The starting design is a helical minibinder of 64 residues that lies against a serine hydrolase family protein from Photorhabdus. Every complex described here is a computer model, so the structures and binding outcomes are predictions rather than measurements.

Target: MNFDNVVIVHGLMATPDHHWFPWLKAQYEKLNVNVIVPEMPESHVPSPHLWQEKLQESIPNPNERTLFIGHSLGCITTLRYIASLPDNINIGGVVLIAGFYEKLSTLPELNIFTEENLNFRPLIQKIKQRIAILSLNDEIVSPQFTLNLSQQLQAELYGFPDGGHFLDRDGFTVFPKLEKVLKDNSML

Starting binder: MSKILKERIEKYFKNNPEAYEGYKELAKEAGKKEEEEIKFVIKMFKGEVKLTEEEKEELEEILK

Here is the predicted structure of the unmutated complex.
Amino acid sequence: MNFDNVVIVHGLMATPDHHWFPWLKAQYEKLNVNVIVPEMPESHVPSPHLWQEKLQESIPNPNERTLFIGHSLGCITTLRYIASLPDNINIGGVVLIAGFYEKLSTLPELNIFTEENLNFRPLIQKIKQRIAILSLNDEIVSPQFTLNLSQQLQAELYGFPDGGHFLDRDGFTVFPKLEKVLKDNSML
Amino acid sequence: MSKILKERIEKYFKNNPEAYEGYKELAKEAGKKEEEEIKFVIKMFKGEVKLTEEEKEELEEILK
């Protein structure tokens, strides 16, 4: 286990109490790992600026022993936060679940999050371990978007054939395959 | 050597043809050539089942 702190970053319309987030937090708490699950402001009508501020105030000392686990909109939010850190700060890892960095025709209200170009080269240099996870039947974030993100970020890619968008209504109040991926990568 | 892992991969996708076709189609959409499509499908197996450390090493060799 190479991490002392874990940050779980939720997406659109979610809270820290949604989906598999409480379950994953509990897995880390069993190991006495510090877990932060910021409640992003106005998640039904999200603002990139406010979400960045929330991460900045919620995470005191991000470093090479910090792991970020993002879901959906939380993925690009996480990447932009890491990109804003001073050049001398390295991050231990990211796990980006159903992530995207491109405009989504299914959710045009999120375009404000993807308008600024994201420079992946510094991110690859800052982040020691990079993982992306896609769902073949995701109708909100088509798996192509997560594949594209994984290629840009040079991330190791995992798939789930029938994960939907990994929501509680898709059956994800626990996420055993994520637990396996985390354990296989010394992240849990 | 890798015969046991190859058989596990073949059995899994024979029993899960929608996963096989789905990953293959995703790779095609990403511009992969036919040979790379099959390697992509094989790569995705690592997330579908629990592998021993030996099997992980065999998988890496297959993907070279």

Below, residues numbered above 64 belong to the target and the rest to the binder.

On the binder's second helix, Ala19 rests on Pro161, while Tyr23 lies against Leu136 and hydrogen bonds to the backbone of Gly159 and Phe160. Leu26 meets Leu134, Pro143, Gln144 and Leu147. From the third helix, Phe40 and Met44 cover the target's strand at Leu157. Salt bridges join Lys46 to Glu156, Glu48 to Lys177 and Lys56 to Asp184.

Each step makes substitutions in the parent, the best design so far.

## Step 1: L26I and K50Y

In this model, L26I and K50Y appear to leave the binder about as good at binding as before. Ile26 keeps Leu134, Pro143 and Leu147 and trades Gln144 for Leu136, suggesting that either aliphatic shape suits this patch. Tyr50, in a loop, only grazes Lys180, as the lysine did. The parent is unchanged.

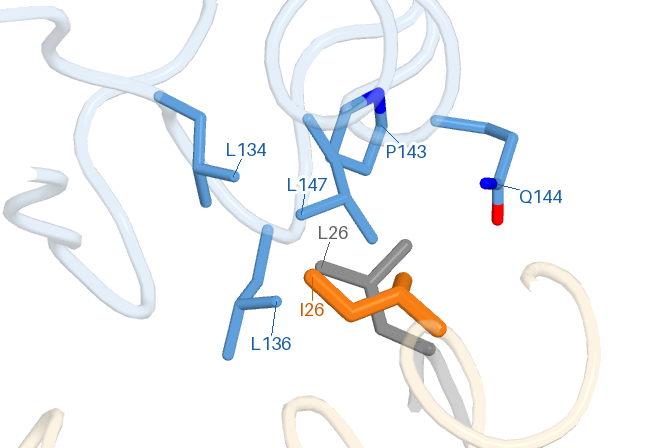
L26I is shown by Leu134, Leu136, Pro143, Gln144 and Leu147, with the old side chain gray, the new one orange and target residues blue. Only one of the repeated predictions is pictured each time, with dashes for its possible hydrogen bonds; the description keeps to bonds found in a majority of the models.

## Step 2: A19E, Y23P and K32M

Carrying A19E, Y23P and K32M, the binder is predicted to interact far more weakly than the parent. No reliable complex emerges. Proline is a natural suspect, since it disrupts helices and cannot supply Tyr23's ring or hydrogen bonds, but Glu19 also brings charge to a nonpolar contact with Pro161.

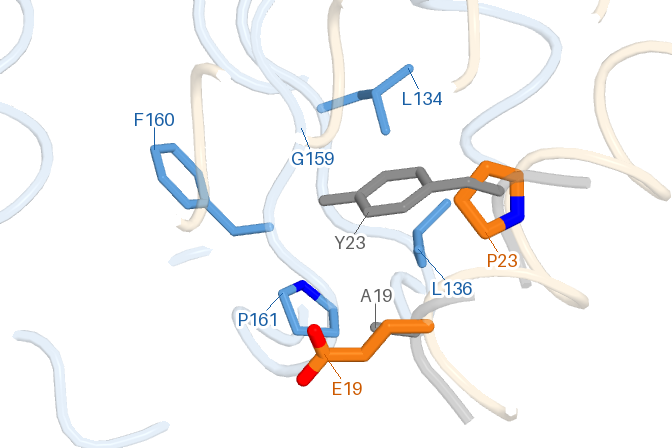
Y23P and A19E are shown near Leu136, Gly159, Phe160 and Pro161.

## Step 3: E48A and K50E

Relative to the parent, E48A and K50E are predicted to favor complex formation. Ala48 gives up the Lys177 salt bridge and the Pro161 contact, while Glu50 settles against Lys180. Replacing a positive charge with a negative one beside that lysine may help, although no salt bridge appears and the substitutions are not tested separately. This becomes the parent.

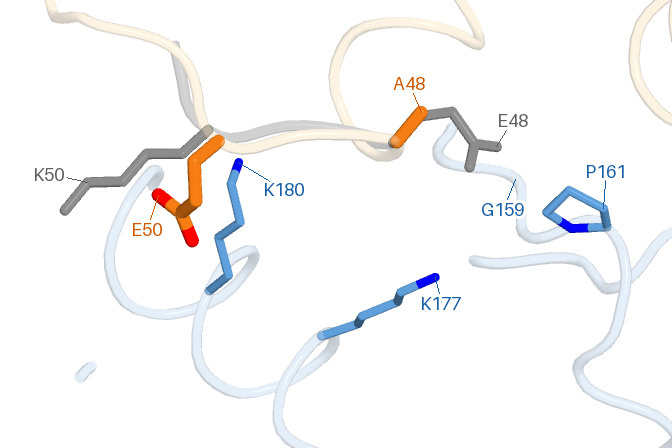
E48A and K50E are shown with Pro161, Lys177 and Lys180.

## Step 4: K32E, G47V and E50Q

In the presence of K32E, G47V and E50Q, predicted binding is greatly diminished. The model cannot place this binder with confidence. Gly47 sits just off Tyr158 and Phe160, where a branched valine may not fit, and Gln50 removes the negative charge beside Lys180. The parent stays.

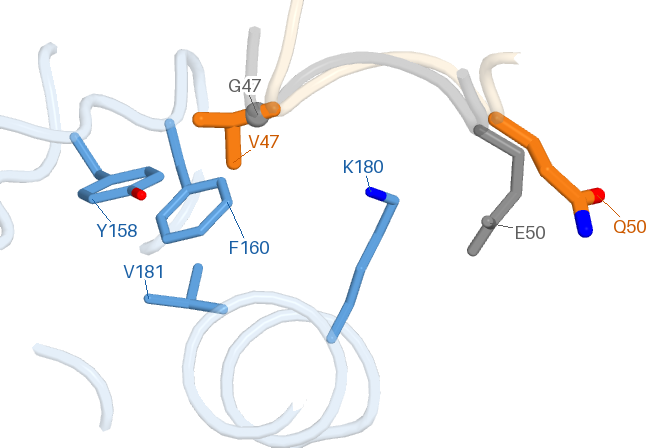
G47V and E50Q are shown near Tyr158, Phe160 and Lys180.

## Step 5: E29Q, K46H and K56S

Consider E29Q, K46H and K56S, which sharply worsen modeled binding. His46 still touches Tyr158 but loses the salt bridge to Glu156, and Ser56 no longer reaches Asp184. Gln29 makes closer contact with Gln144, apparently too little to offset the lost charge pairs.

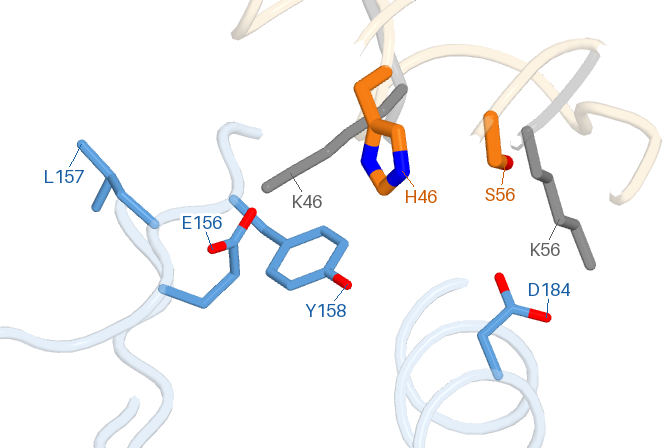
K46H and K56S are shown with Glu156, Tyr158 and Asp184.

## Step 6: K43S and E60K

Here K43S and E60K are examined, and predicted binding is enhanced. Lys43 only brushed Leu157, and neither Ser43 nor Lys60, on the fourth helix, touches the target consistently. The contacts do not explain the gain. Both substitutions pass into the new parent.

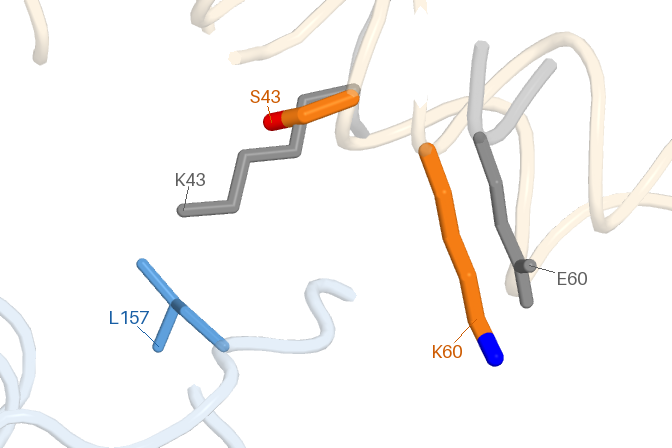
K43S and E60K are shown with Leu157.

## Step 7: K32L and A48E

In this model, K32L and A48E appear to make the binder worse at binding. Glu48 recovers the Lys177 salt bridge and the Pro161 contact, while loop residue 32 loses its faint touch on Gln151. Exposed charge pairs compete with water, which may be why adding one guarantees nothing. Neither substitution is kept.

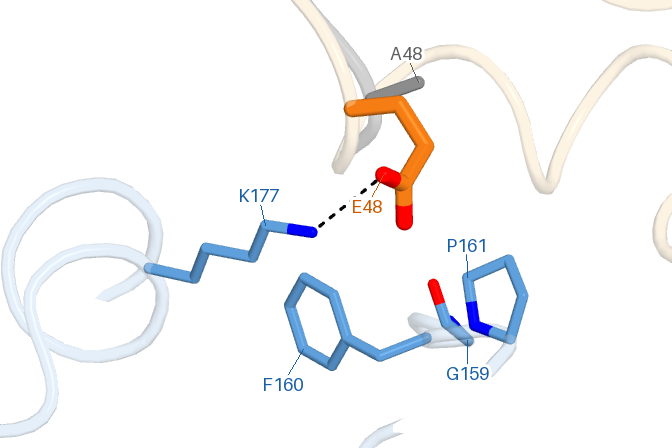
A48E is shown beside Phe160, Pro161 and Lys177.

## Step 8: A19R, F40Y and K56E

With A19R, F40Y and K56E, the computed interaction is much weaker than the parent's. There is no dependable complex to inspect, but each substitution has a plausible cost. Arg19 is bulky for the spot against Pro161, Tyr40 adds a hydroxyl near Leu147 and Leu157, and Glu56 would repel Asp184.

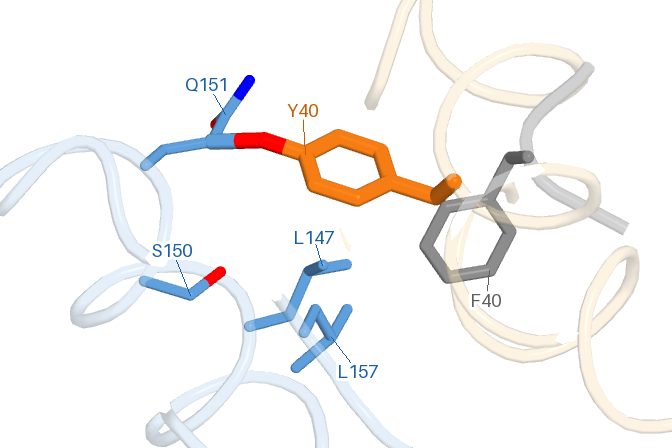
F40Y is shown near Leu147, Gln151 and Leu157.

## Step 9: A48E and V49L

Compared with the parent, A48E and V49L seem to disfavor complex formation in the model. Glu48 again pairs with Lys177, this time lying against Phe160. Loop residue 49 keeps its hydrogen bond to Lys180, which uses the backbone and needs no particular side chain. These contacts leave the decline unexplained, and the parent stands.

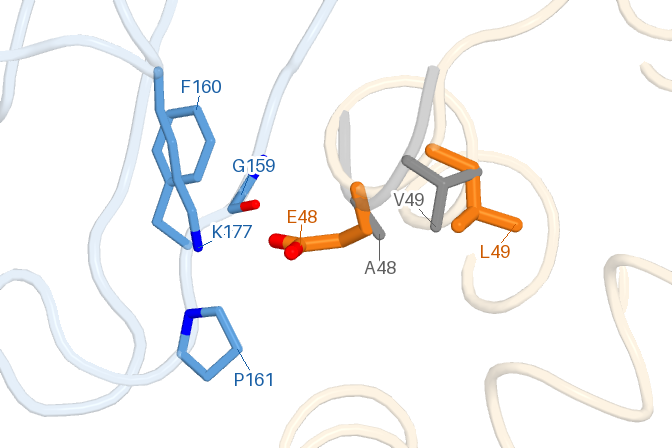
A48E and V49L are shown near Phe160, Pro161 and Lys177.

## Step 10: V49L and E57K

With V49L and E57K present, predicted binding drops steeply. Leu49 lets go of Lys180, and Lys57, like the glutamate before it, has no steady partner. Met44 gains a backbone hydrogen bond to Gly159, but Tyr23 loses its bond to Phe160, and Lys56 comes close to the like-charged Lys180. The damage may therefore be indirect.

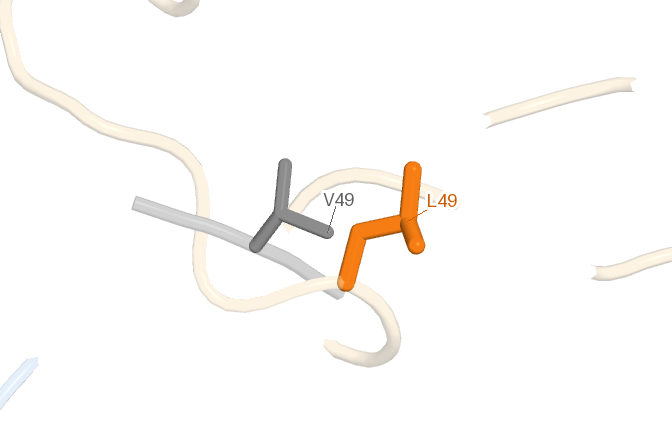
V49L is shown, with no target residue close enough to draw.

## Step 11: E29K, A30K and G47N

Take E29K, A30K and G47N, which greatly worsen computed binding. No trustworthy placement is found. Ala30 lies close to Gln144 and Leu147, and Gly47 close to Tyr158 and Phe160, so larger side chains could crowd either site. Lys29 also reverses a charge beside Gln144.

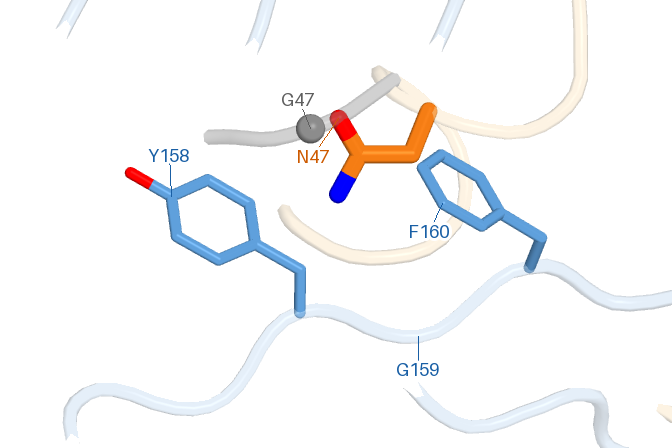
G47N is shown next to Tyr158, Gly159 and Phe160.

## Step 12: F45A, A48E and V49L

This step examines F45A, A48E and V49L, and modeled binding is enhanced. Glu48 lies against Phe160 and pairs with Lys177, while Leu49 only skims Lys180. Leu26 adds Leu136 to its contacts, and Met44 gains Leu134 and a backbone hydrogen bond to Gly159.

Step 9 differs only in retaining Phe45, so F45A accounts for the turnaround in this background. Yet residue 45, on the third helix, has no steady target contact before or after. Removing its ring perhaps lets the helices settle more snugly on the target. All three substitutions enter the parent.

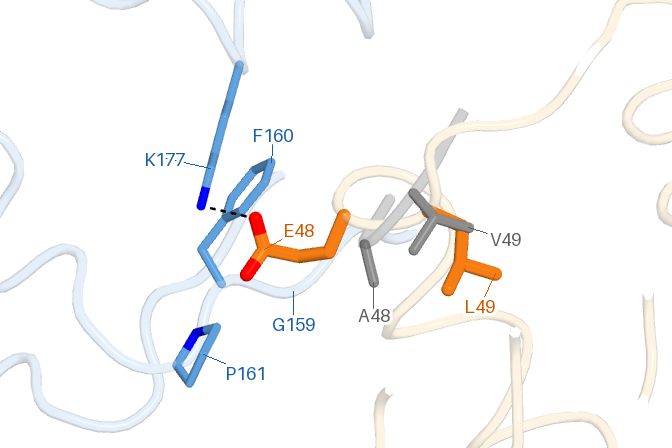
A48E and V49L are shown with Gly159, Phe160, Pro161 and Lys177.

## Step 13: L26F and E48K

In this model, L26F and E48K appear to leave a far poorer binder. Its position on the target is uncertain. A rigid ring may overfill the site that accepted leucine and isoleucine, and Lys48 would face the like charge of Lys177. Either could be responsible.

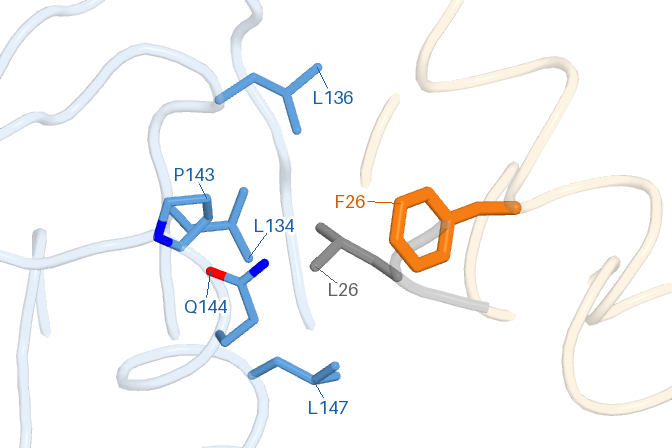
L26F is shown near Leu134, Leu136, Pro143 and Leu147, with the variant overlaid on the parent's pose.

## Step 14: A19M, E29R and K46Q

Carrying A19M, E29R and K46Q, the binder has a much weaker predicted interaction than the parent. Met19 still meets Pro161, and Arg29 still hydrogen bonds to Gln144. Gln46 reduces the Glu156 salt bridge to a hydrogen bond and releases the Leu157 backbone, while Tyr23 loses its bond to Phe160. As in step 5, the charge at position 46 may be missed.

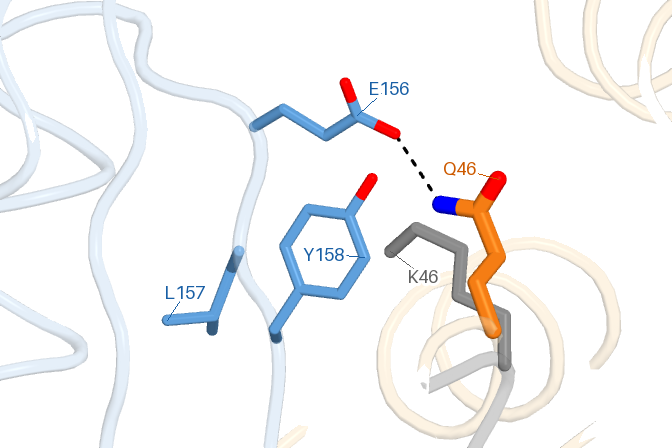
K46Q is shown with Glu156, Leu157 and Tyr158.

## Step 15: G22S, E29D and L49I

Relative to the parent, G22S, E29D and L49I are expected to disfavor complex formation. Asp29, one carbon shorter than glutamate, loses the hydrogen bond to Gln144. Ser22 moves against Leu136 and Ile49 makes a backbone bond to Lys180, but Leu26 loses Leu136 and Met44 loses Leu134. The new contacts apparently do not repay those lost.

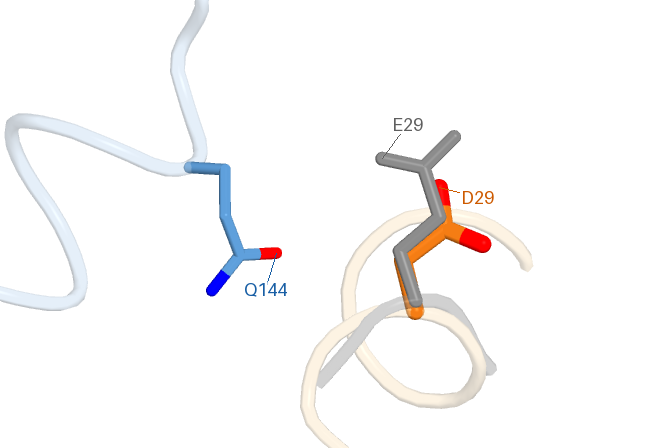
E29D is shown beside Gln144, with the parent overlaid on the new pose.

## Step 16: F40Y, E48L and K56H

In the presence of F40Y, E48L and K56H, computed binding is greatly diminished. Tyr40 adds Gln151 to its neighbors, Leu48 adds Pro161, and His56 hydrogen bonds to Tyr158. However, the salt bridges to Lys177 and Asp184 disappear, as does Tyr23's bond to Phe160. Even a new pairing of Lys60 with Glu156 does not rescue the design.

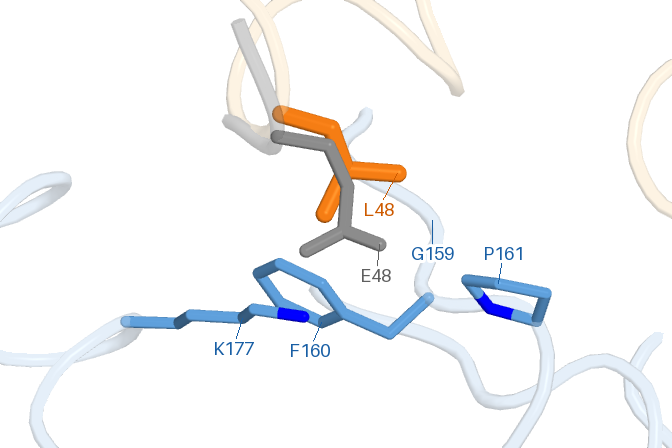
E48L is shown with Phe160, Pro161 and Lys177.

## Step 17: F40M and K46E

Consider F40M and K46E, which worsen predicted binding. Met40 holds Leu147 but loses Leu157, and Glu46 puts a negative charge beside Glu156, where lysine formed a salt bridge. New hydrogen bonds from Ser43 to Leu157 and from Gly47 to Lys180 may soften the loss. The parent is retained.

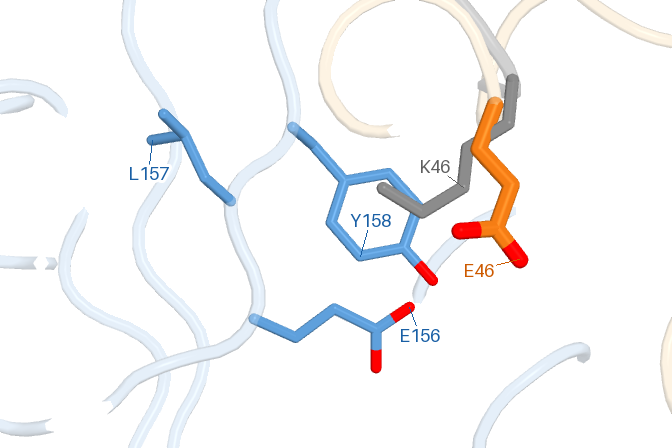
K46E is shown with Glu156, Leu157 and Tyr158.

## What the target wants

The best design comes from step 12 and is predicted to bind far better than the start, with a confidently modeled interface. It carries K43S, F45A, V49L, K50E and E60K, and position 48 has returned to glutamate.

Final binder: MSKILKERIEKYFKNNPEAYEGYKELAKEAGKKEEEEIKFVISMAKGELELTEEEKEELKEILK

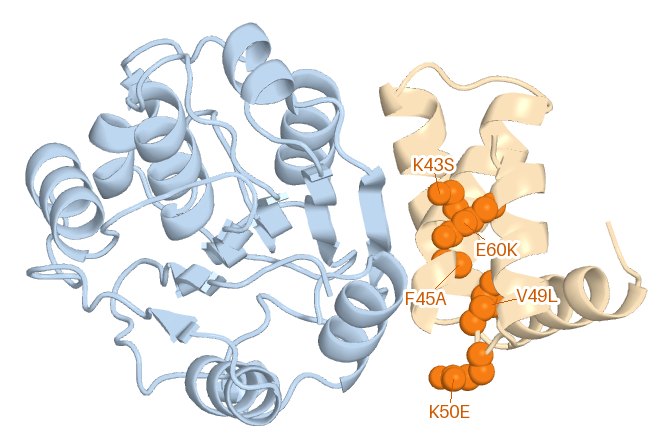
The final complex shows the target in pale blue and the binder in pale orange, with side chains that differ from the start as orange spheres.

Because substitutions come in groups, most single-position preferences are inferences. The predictions favor a nonpolar center, with leucine or isoleucine at 26 and with Phe40 and Met44 covering Leu134, Leu147 and Leu157. Tyr23 supplies both a ring for Leu136 and hydrogen bonds to the target's backbone.

Around that center, they favor lysines at 46 and 56 for Glu156 and Asp184, glutamate at 29 to reach Gln144, and glutamate at 50 near Lys180. Glu48 pairs with Lys177, but its return accompanies a predicted gain only alongside Ala45. Small residues appear preferable at 19, 30 and 47, and at 45 even without direct contact.

The models argue against proline in the second helix, extra bulk where the binder sits close to the target, and like charges facing Glu156, Lys177 or Asp184.